# Designing a minibinder for a fungal ethanolamine utilization protein

Our target is the ethanolamine utilization protein of the Colletotrichum gloeosporioides species complex.

Target sequence: MPCRVFSAEEMLSYQTKIDVGISQFTNIITTEQPEQGKLVMGIWSLDDSEVPSGVRNIKCTESKTVIAGLITIEDLTTGNIFTATAGSVIWFTKGSRVRYLRVKGLRAIFTQINTTDPECDFIHPSAKL

Starting minibinder: MRRRRRGRRPTEREQIIIAAIQEYIEKLEQDIEDKAGQNSPNARFVKRKARSLIKDYREDLEELQ

Modelled complex:
């Protein structure tokens, strides 16, 4: 299989296609790993806010690479608070519990393993490039 | 075992979070209603994700109140 390159310009230009609550996202590419589930890569954003979110219970292990704006996150397991900006990578392990404290102009690339677990099977089932 | 439904007064931070969660749940319920009767892959995904978020937010709300 040939490799694929997504330019920086492309990653900044994708429009989100799905809105749910305060989240916007679109899948860009999905591949299947029969014994590991699907890998999904796409774009994620949240509504701007200075008010804390509800608790997010992370269902799928994923990375989020911030490419614009910022997000401040409270890790409810440790009580640690950190702010991710462009170039930062957030690593979410399945079972992580977080609260988003602040969001401003956020745009991130997510990469997520979608397993056979029904709570993990949120990943776009048919969005294609 | 938890302080659920004890009637203690929530802190000012908790009051802000409670109000936000209630608004977020209302939006998520609207997202589900907007997709009612739709069975496209995207519509099914939106409804499933919204229901999962509502479940999480209701549990959070119960712990804060």
């Amino acid at each position: 299989m040939p490799c694929r390159v997504f330019s920086a310009e492309e990653m900044l230009s994708y429009q989100t296609k799905i809105d749910v609550g305060i989240s916007q996202f679109t899948n860009i590419i999905t591949t299947e790993q029969p014994e590991q589930g699907k890998l999904v890569m796409g774009i994620w954003s949240l509504d701007d806010s200075e008010v804390p979110s509800g608790v997010r219970n992370i269902k799928c292990t994923e990375s989020k690479t911030v490419i614009a704006g910022l997000i401040t996150i409270e890790d409810l397991t440790t009580g640690n608070i950190f702010t991710a900006t462009a170039g930062s990578v957030i690593w979410f392990t399945k079972g992580s519990r977080v609260r988003y404290l602040r969001v401003k102009g956020l745009r991130a690339i997510f990469t997520q393993i979608n397993t056979t677990d029904p709570e993990c099977d949120f990943i776009h089932p048919s969005a294609k490039l | 075992m938890r302080r659920r439904r004890r009637g203690r007064r929530p802190t000012e931070r908790e009051q802000i979070i409670i109000a936000a969660i209630q608004e977020y749940i209302e939006k998520l319920e609207q997202d589900i209603e907007d997709k009612a009767g739709q069975n496209s892959p995207n519509a099914r995904f939106v409804k499933r994700k919204a229901r999962s978020l509502i479940k999480d937010y209701r549990e959070d709300l119960e712990e804060l109140q």

Every structure and binding outcome here is a computer prediction, and none is a measurement.

## The surface around target R56

We begin with Y24E/Y57H, one swap in each of the binder's helices. The predicted verdict is an improvement over the starting design.

On helix 1, Y24 rests against target I22 and S53. The glutamate keeps the I22 contact and forms a salt bridge with target R56. Across on helix 2, histidine stays against target G54, as Y57 does, and adds hydrogen bonds to R56 and the backbone of target V55. Elsewhere, binder K27 pairs with target D47, and binder K49 is no longer close to the like charge of R56.

A reasonable reading is that this arginine and the backbone beside it prefer compact polar partners to tyrosines, though we cannot divide the credit between the swaps. We keep both, and this becomes our working design.

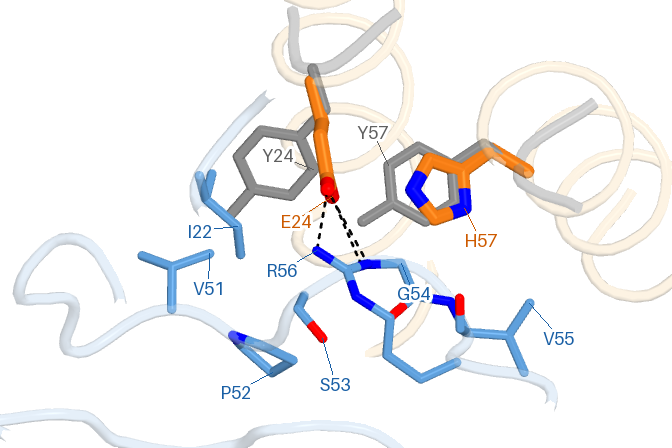
Y24E/Y57H beside target I22, G54, V55 and R56, with old side chains in gray, new ones in orange and target residues in blue. In every panel, a dashed line is a polar contact in that particular model; the text counts only contacts that most of the models share.

Following E24R/L53F, the binder is predicted to hold the target less tightly than the working design does. R24 still touches target I22, but the salt bridge to target R56 goes, as does the one between binder K27 and target D47. On helix 2, F53 keeps the leucine's contact with R56 and also reaches target V20, while binder D56 gains a hydrogen bond to the backbone of target N57.

Offering a positive charge to an arginine is a plausible cause of the loss, but the larger ring at 53 could contribute too. We keep E24 and L53.

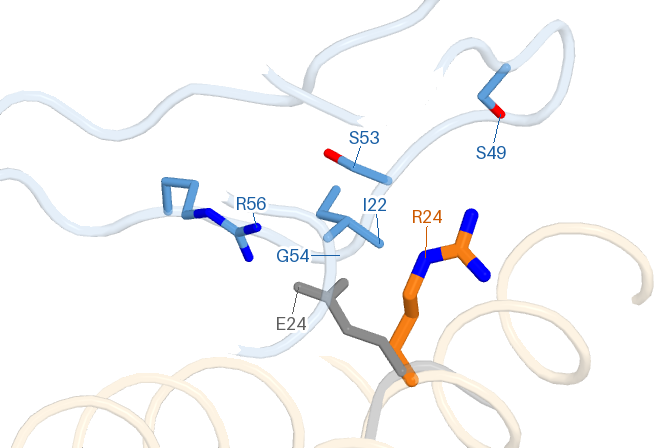
E24R, with target I22, S53, G54 and R56.

If the binder takes on E24Q/V46W, its predicted engagement with the target is severely impaired. Glutamine has nearly the shape of glutamate and still lies against target I22, but it has no charge. The salt bridges to target R56 and D47 both disappear again.

On helix 2, V46 sits against target V20, in a strand. Tryptophan keeps that contact, spreads onto target D19 and hydrogen bonds to its backbone. So added contacts need not mean a better design. The lost charge, the bulky ring or both may be responsible, and we take neither swap.

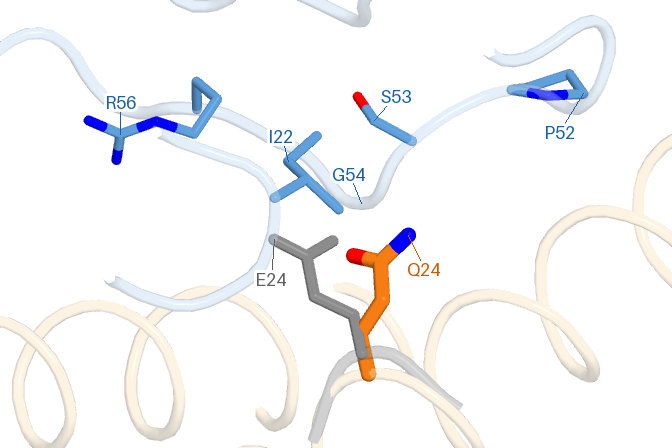
E24Q, with target I22, P52, S53, G54 and R56.

## Helix 2 by target I18, helix 1 by target G54

The binder with F45Y/E63R is predicted to roughly match the working design. On helix 2, F45 lies on a hydrophobic patch formed by target I18, F25 and F122, and tyrosine touches the same residues. Near the end of that helix, E63 has a salt bridge with target R97, which the swap turns into a meeting of like charges.

You might expect a penalty for that. Perhaps this pair is exposed enough for water to screen it, although the two swaps could also offset each other. The working design stays as it is.

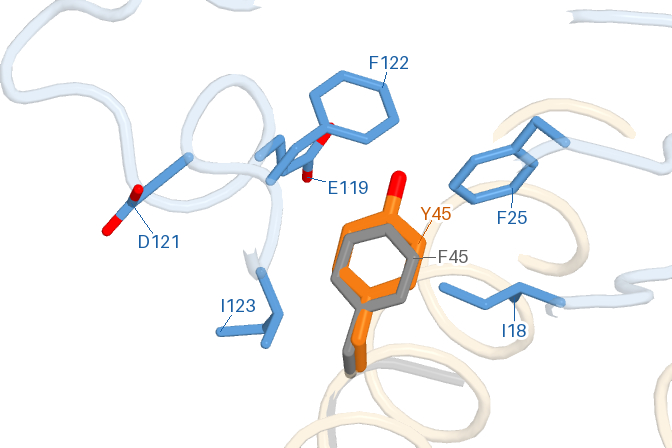
F45Y, with target I18, F25, F122 and I123.

It seems that N42D, placed in the working design, is of little consequence for predicted binding. Early in helix 2, the asparagine touches target P125, whereas the aspartate touches target I18. Binder R48 also picks up a hydrogen bond to the backbone of target P118. The new charge finds no salt bridge, and the contacts appear to shuffle without a net gain, so N42 stays.

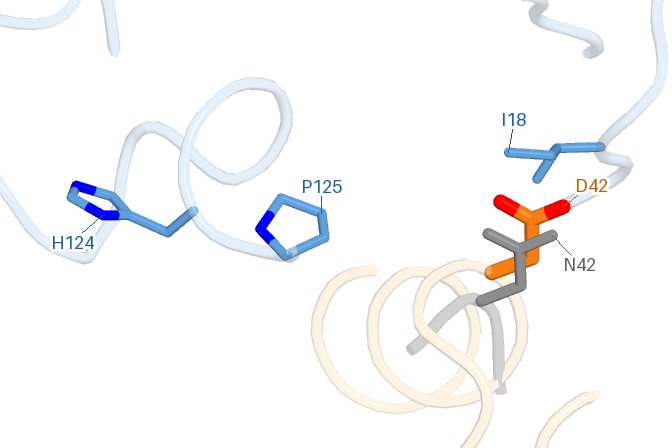
N42D, with target I18, H124 and P125.

Now take I21T, on helix 1, where the prediction comes out as an improvement. Isoleucine packs against target G54, while the smaller threonine only grazes target S53, G54 and R99. Nearby, binder H57 settles against target V55, and binder D60 loses its hydrogen bond to that residue's backbone.

This swap stands alone, so it earns the credit, but the contacts do not clearly explain why. One possibility is that a smaller, more polar side chain suits the backbone of this loop and lets the helices seat differently. T21 joins E24 and H57 in the working design.

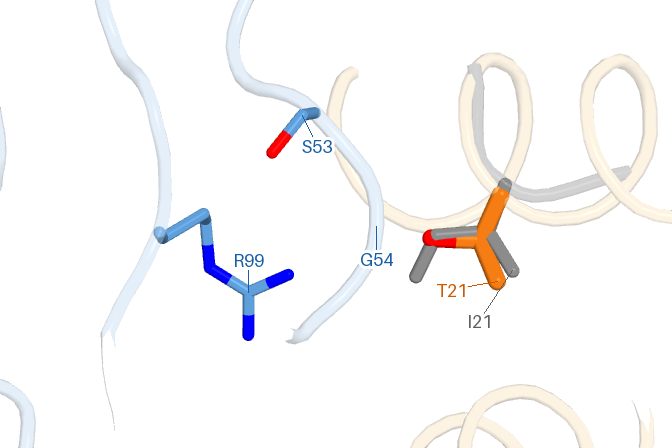
I21T, with target S53, G54 and R99.

## Helix 2 and the target strand from I18 to V20

With F45V/V46I, we expect the binder to hold on about as tightly as the updated working design. Here F45 touches target I18, F122 and H124, and the valine trades these for target F25. Next door, isoleucine keeps the V46 contact with target V20 and extends to I18. Back on helix 1, binder I16 loses touch with target V51.

Both positions remain hydrophobic, which may be why the repacking is tolerated. Neither swap is carried forward.

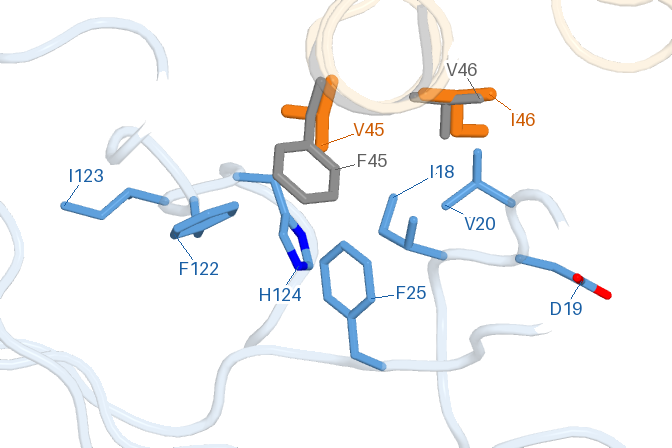
F45V/V46I, with target I18, V20, F25, F122 and H124.

Give the binder P41G, and its engagement will likely be preserved, according to the prediction. This proline, at the start of helix 2, only brushes target P125, and glycine has no lasting contact at all. Binder F45 also loses its contact with target H124. Trading the most rigid residue for the most flexible apparently matters little at this edge of the interface. We leave P41 in place.

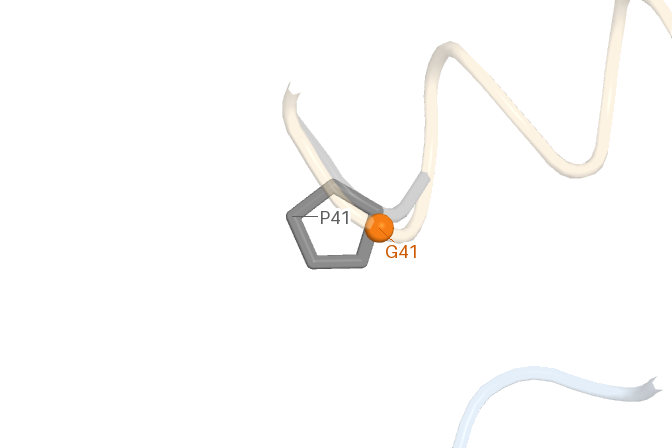
P41G, with no target residue close enough to be drawn.

The binder with V46E underperforms the working design in the prediction. Glutamate retains the valine's contact with target V20, adds one with I18 and hydrogen bonds to the backbone of target D19.

That sounds attractive, but it puts a negative charge against hydrophobic side chains and next to an aspartate. The cost of shedding water there probably outweighs the hydrogen bond. Recall that tryptophan makes a bond to the same backbone in another design predicted to be weaker, whereas the design with isoleucine holds level. A modest aliphatic side chain seems to fit best, and we keep V46.

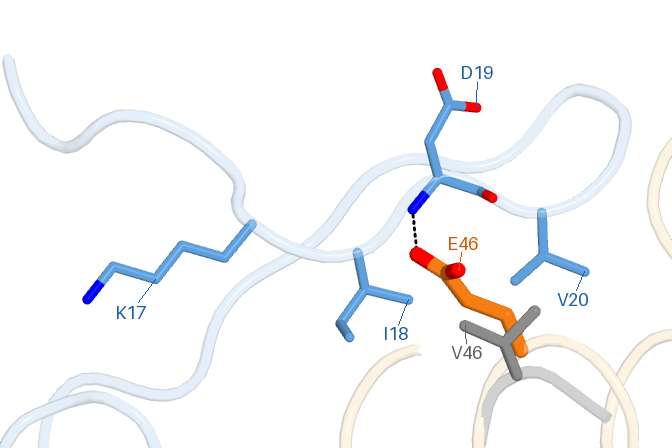
V46E, with target K17, I18, D19 and V20.

K49M appears to make little difference to modelled binding. This helix 2 lysine lies against target V20. Methionine does too, and it also reaches target F25 and F122, while binder K27 gains a hydrogen bond to the backbone of target G21. An uncharged, greasy chain looks like a natural partner for those rings, and the contacts do not tell us why it brings no benefit. K49 remains.

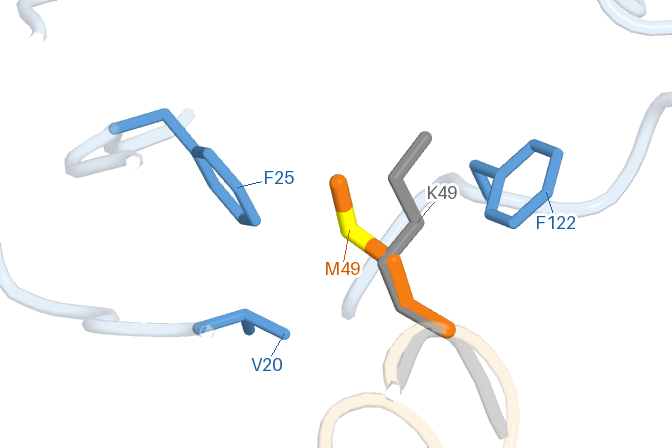
K49M, with target V20, F25 and F122.

We return to N42D, now with T21 in the binder, and the predicted result is again neutral. This time asparagine and aspartate both rest on target I18. They are almost the same size, and a contact with isoleucine offers the added charge nothing to pair with, which may explain the indifference. We stay with the asparagine.

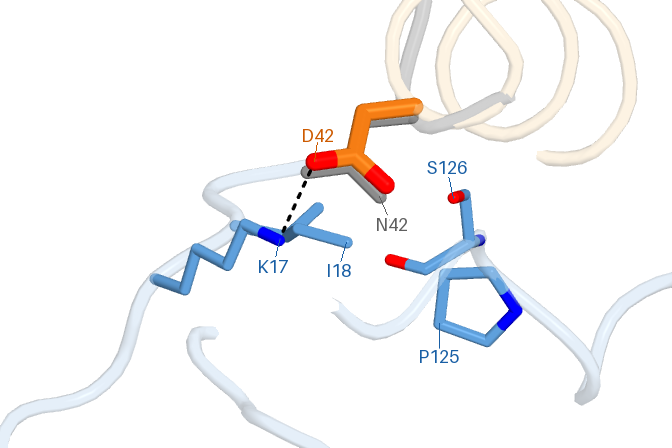
N42D, with target K17, I18, P125 and S126.

After K49S/E63R, the binder should bind about as tightly as the working design, going by the prediction. Serine, short as it is, keeps the lysine's contact with target V20 and also touches F122. E63 by now makes only glancing contact with target R97, and the arginine has no stable partner. Binder I16 slips away from target V51.

With lysine, methionine and serine all tolerated, position 49 seems to demand neither charge nor length. Position 63 again looks peripheral. We adopt neither swap.

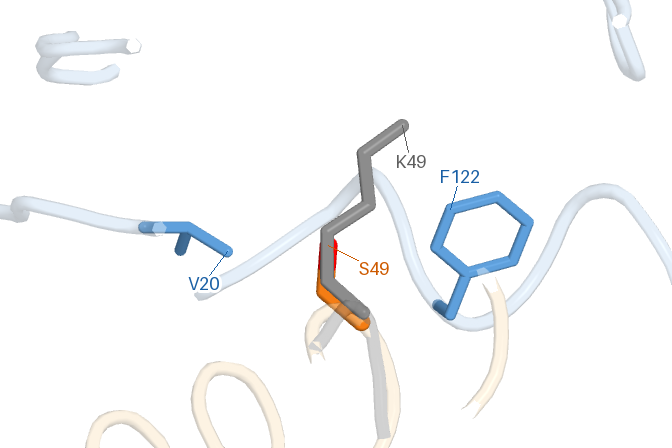
K49S, with target V20 and F122.

## Along both helices

With E12A, predicted engagement is likewise preserved. Neither the glutamate nor the alanine, near the start of helix 1, holds a contact with the target, so the missing charge has no pairing to break. Farther off, binder S52 gains a hydrogen bond to target E119, and binder F45 loses target H124, with no evident net effect. E12 stays.

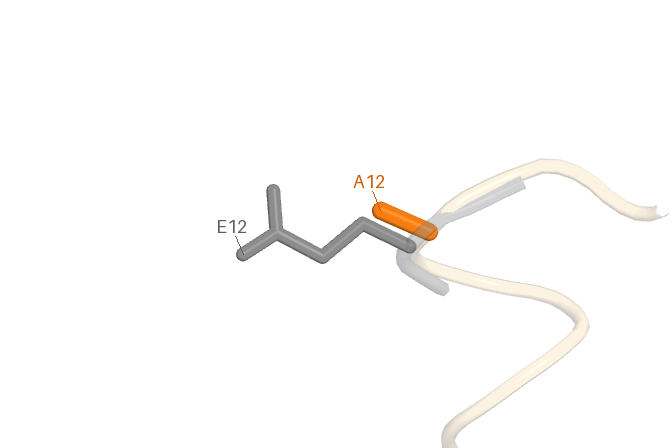
E12A, which has no target residue near enough to show.

The binder carrying K27R comes out level with the working design in predicted binding. On helix 1, the lysine currently just leans on target G21. Arginine keeps that contact, hydrogen bonds to the G21 backbone and forms a salt bridge with target D47, while binder F45 loses H124.

That bridge is worth a moment. Its lysine counterpart comes and goes with E24 in the early designs, yet restoring it here brings no clear gain. This suggests that it is not the main reason those designs differ. We keep K27.

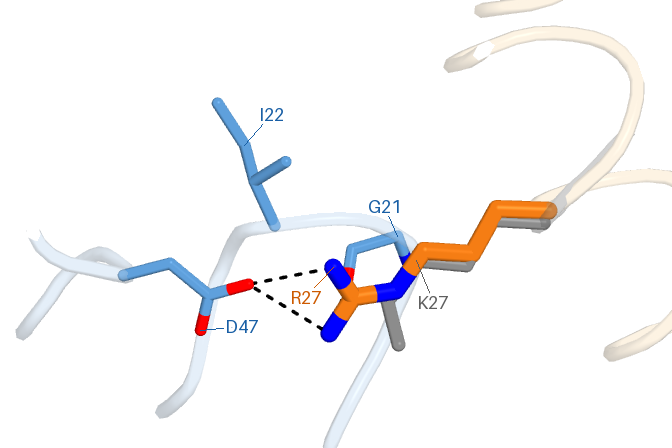
K27R, with target G21, I22 and D47.

L28M, one step along helix 1, seems inconsequential for predicted binding. Leucine covers target V20 and G21, and methionine holds on to G21 but lets go of V20. The contact between binder F45 and target H124 drops out here as well. A hydrophobic side chain of similar size is apparently enough, perhaps because helix 2 also covers V20. L28 is retained.

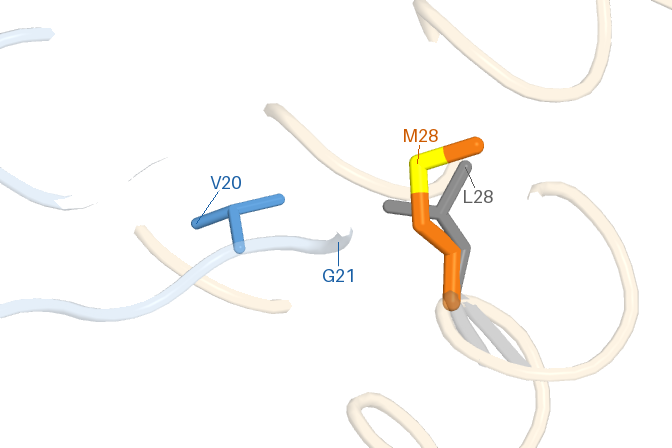
L28M, with target V20 and G21.

For N42T, the prediction sums up as a neutral change. Threonine rests on target I18 just as asparagine does, and binder F45 once more loses H124. Amide, acid and hydroxyl now give much the same result at position 42, so it probably supplies a simple touch with no special chemistry. The working design is unchanged.

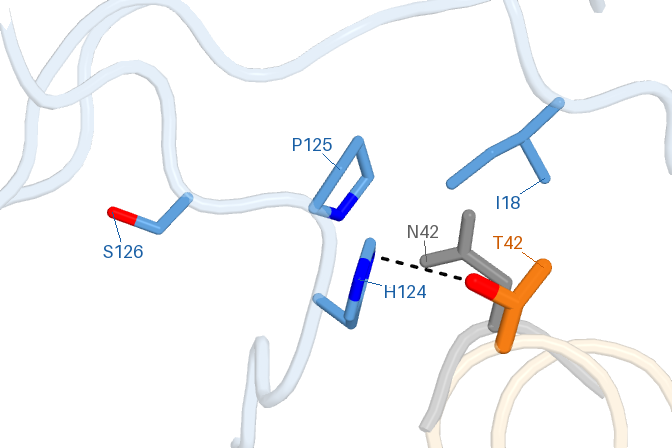
N42T, with target I18, H124, P125 and S126.

Following V46I on its own, the binder is expected to grip the target about as tightly as before. The extra carbon reaches target I18 while the V20 contact holds, and binder I16 loses target V51. This supports our reading of position 46, where slightly more aliphatic bulk is tolerated but goes unrewarded. We keep the valine.

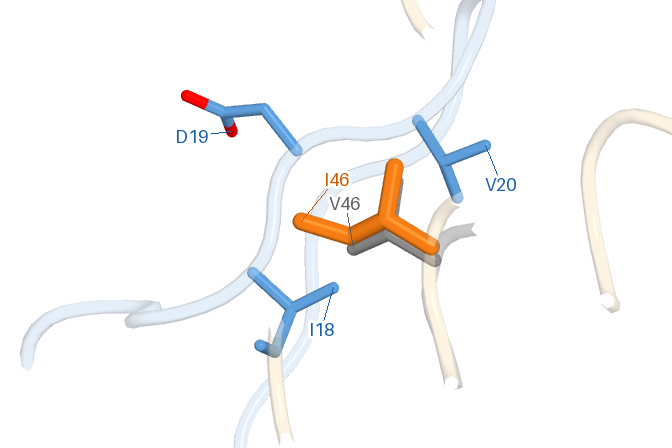
V46I, with target I18, D19 and V20.

If we make R6K/F45V, modelled engagement again holds steady. Position 6 is in the binder's N-terminal loop, and neither basic residue has a lasting target contact. At 45, valine keeps target I18 and F122, gives up H124, and picks up F25 and I123. Binder I16 again leaves target V51.

The patch seems to accept a small hydrophobic side chain about as well as a ring, although position 45 is never changed alone. Neither swap is kept.

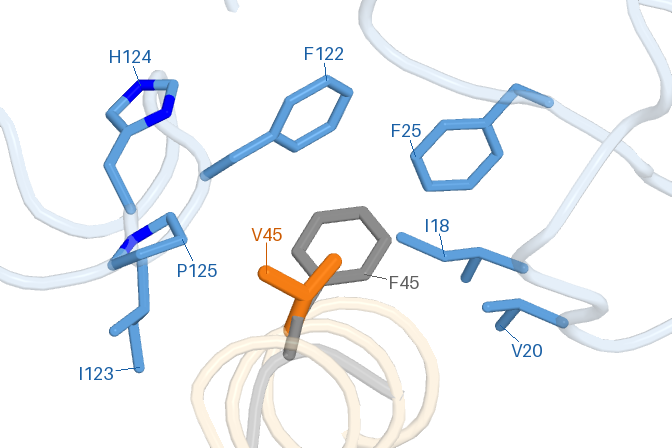
F45V, with target I18, V20, F25, F122, I123 and H124.

## The interface as a whole

The best design overall is the starting binder with I21T/Y24E/Y57H. Its predicted binding is far better than that of the start, and its interface is modelled with confidence.

Final sequence: MRRRRRGRRPTEREQIIIAATQEEIEKLEQDIEDKAGQNSPNARFVKRKARSLIKDHREDLEELQ

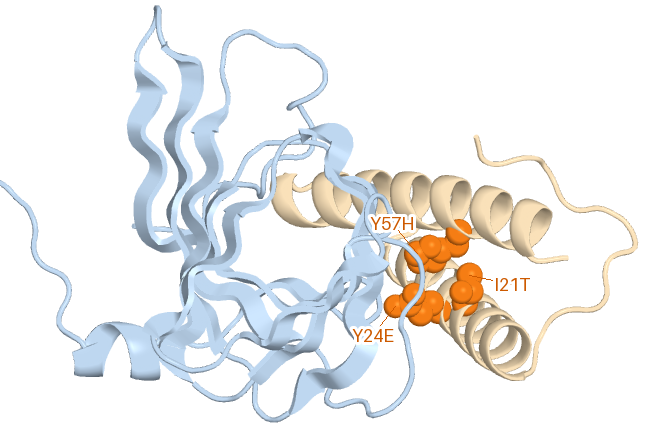
The whole final complex, with the target in pale blue, the binder in pale orange and the side chains changed by I21T/Y24E/Y57H as orange spheres.

So what does this target want? The predictions favor compact polar partners along its stretch from S53 to R56. Binder E24 pairs with R56 and hydrogen bonds to the G54 backbone, and binder H57 lies on G54 and V55 and bonds to the V55 backbone. These two are supported as a pair, while threonine over isoleucine at binder position 21 is supported on its own.

Around them, binder R13, D56 and D60 form salt bridges with target E74, K59 and R99, respectively. Binder I17 packs against target P52 and R99, and binder D31 bonds to the backbone of target G21. None of these is varied, so their individual worth is unknown.

Over target I18, V20, G21 and F122, the predictions are consistent with hydrophobic cover from binder positions 28, 45 and 46, with valine or isoleucine favored at 46. Binder positions 6, 12, 27, 41, 42, 49 and 63 tolerate the swaps tried.

The predictions argue against glutamate at 46 and, less directly, against tryptophan there or giving up the negative charge at 24. They also caution against choosing a swap just because it adds contacts, since a side chain can touch more of this target and leave predicted binding unchanged or weaker.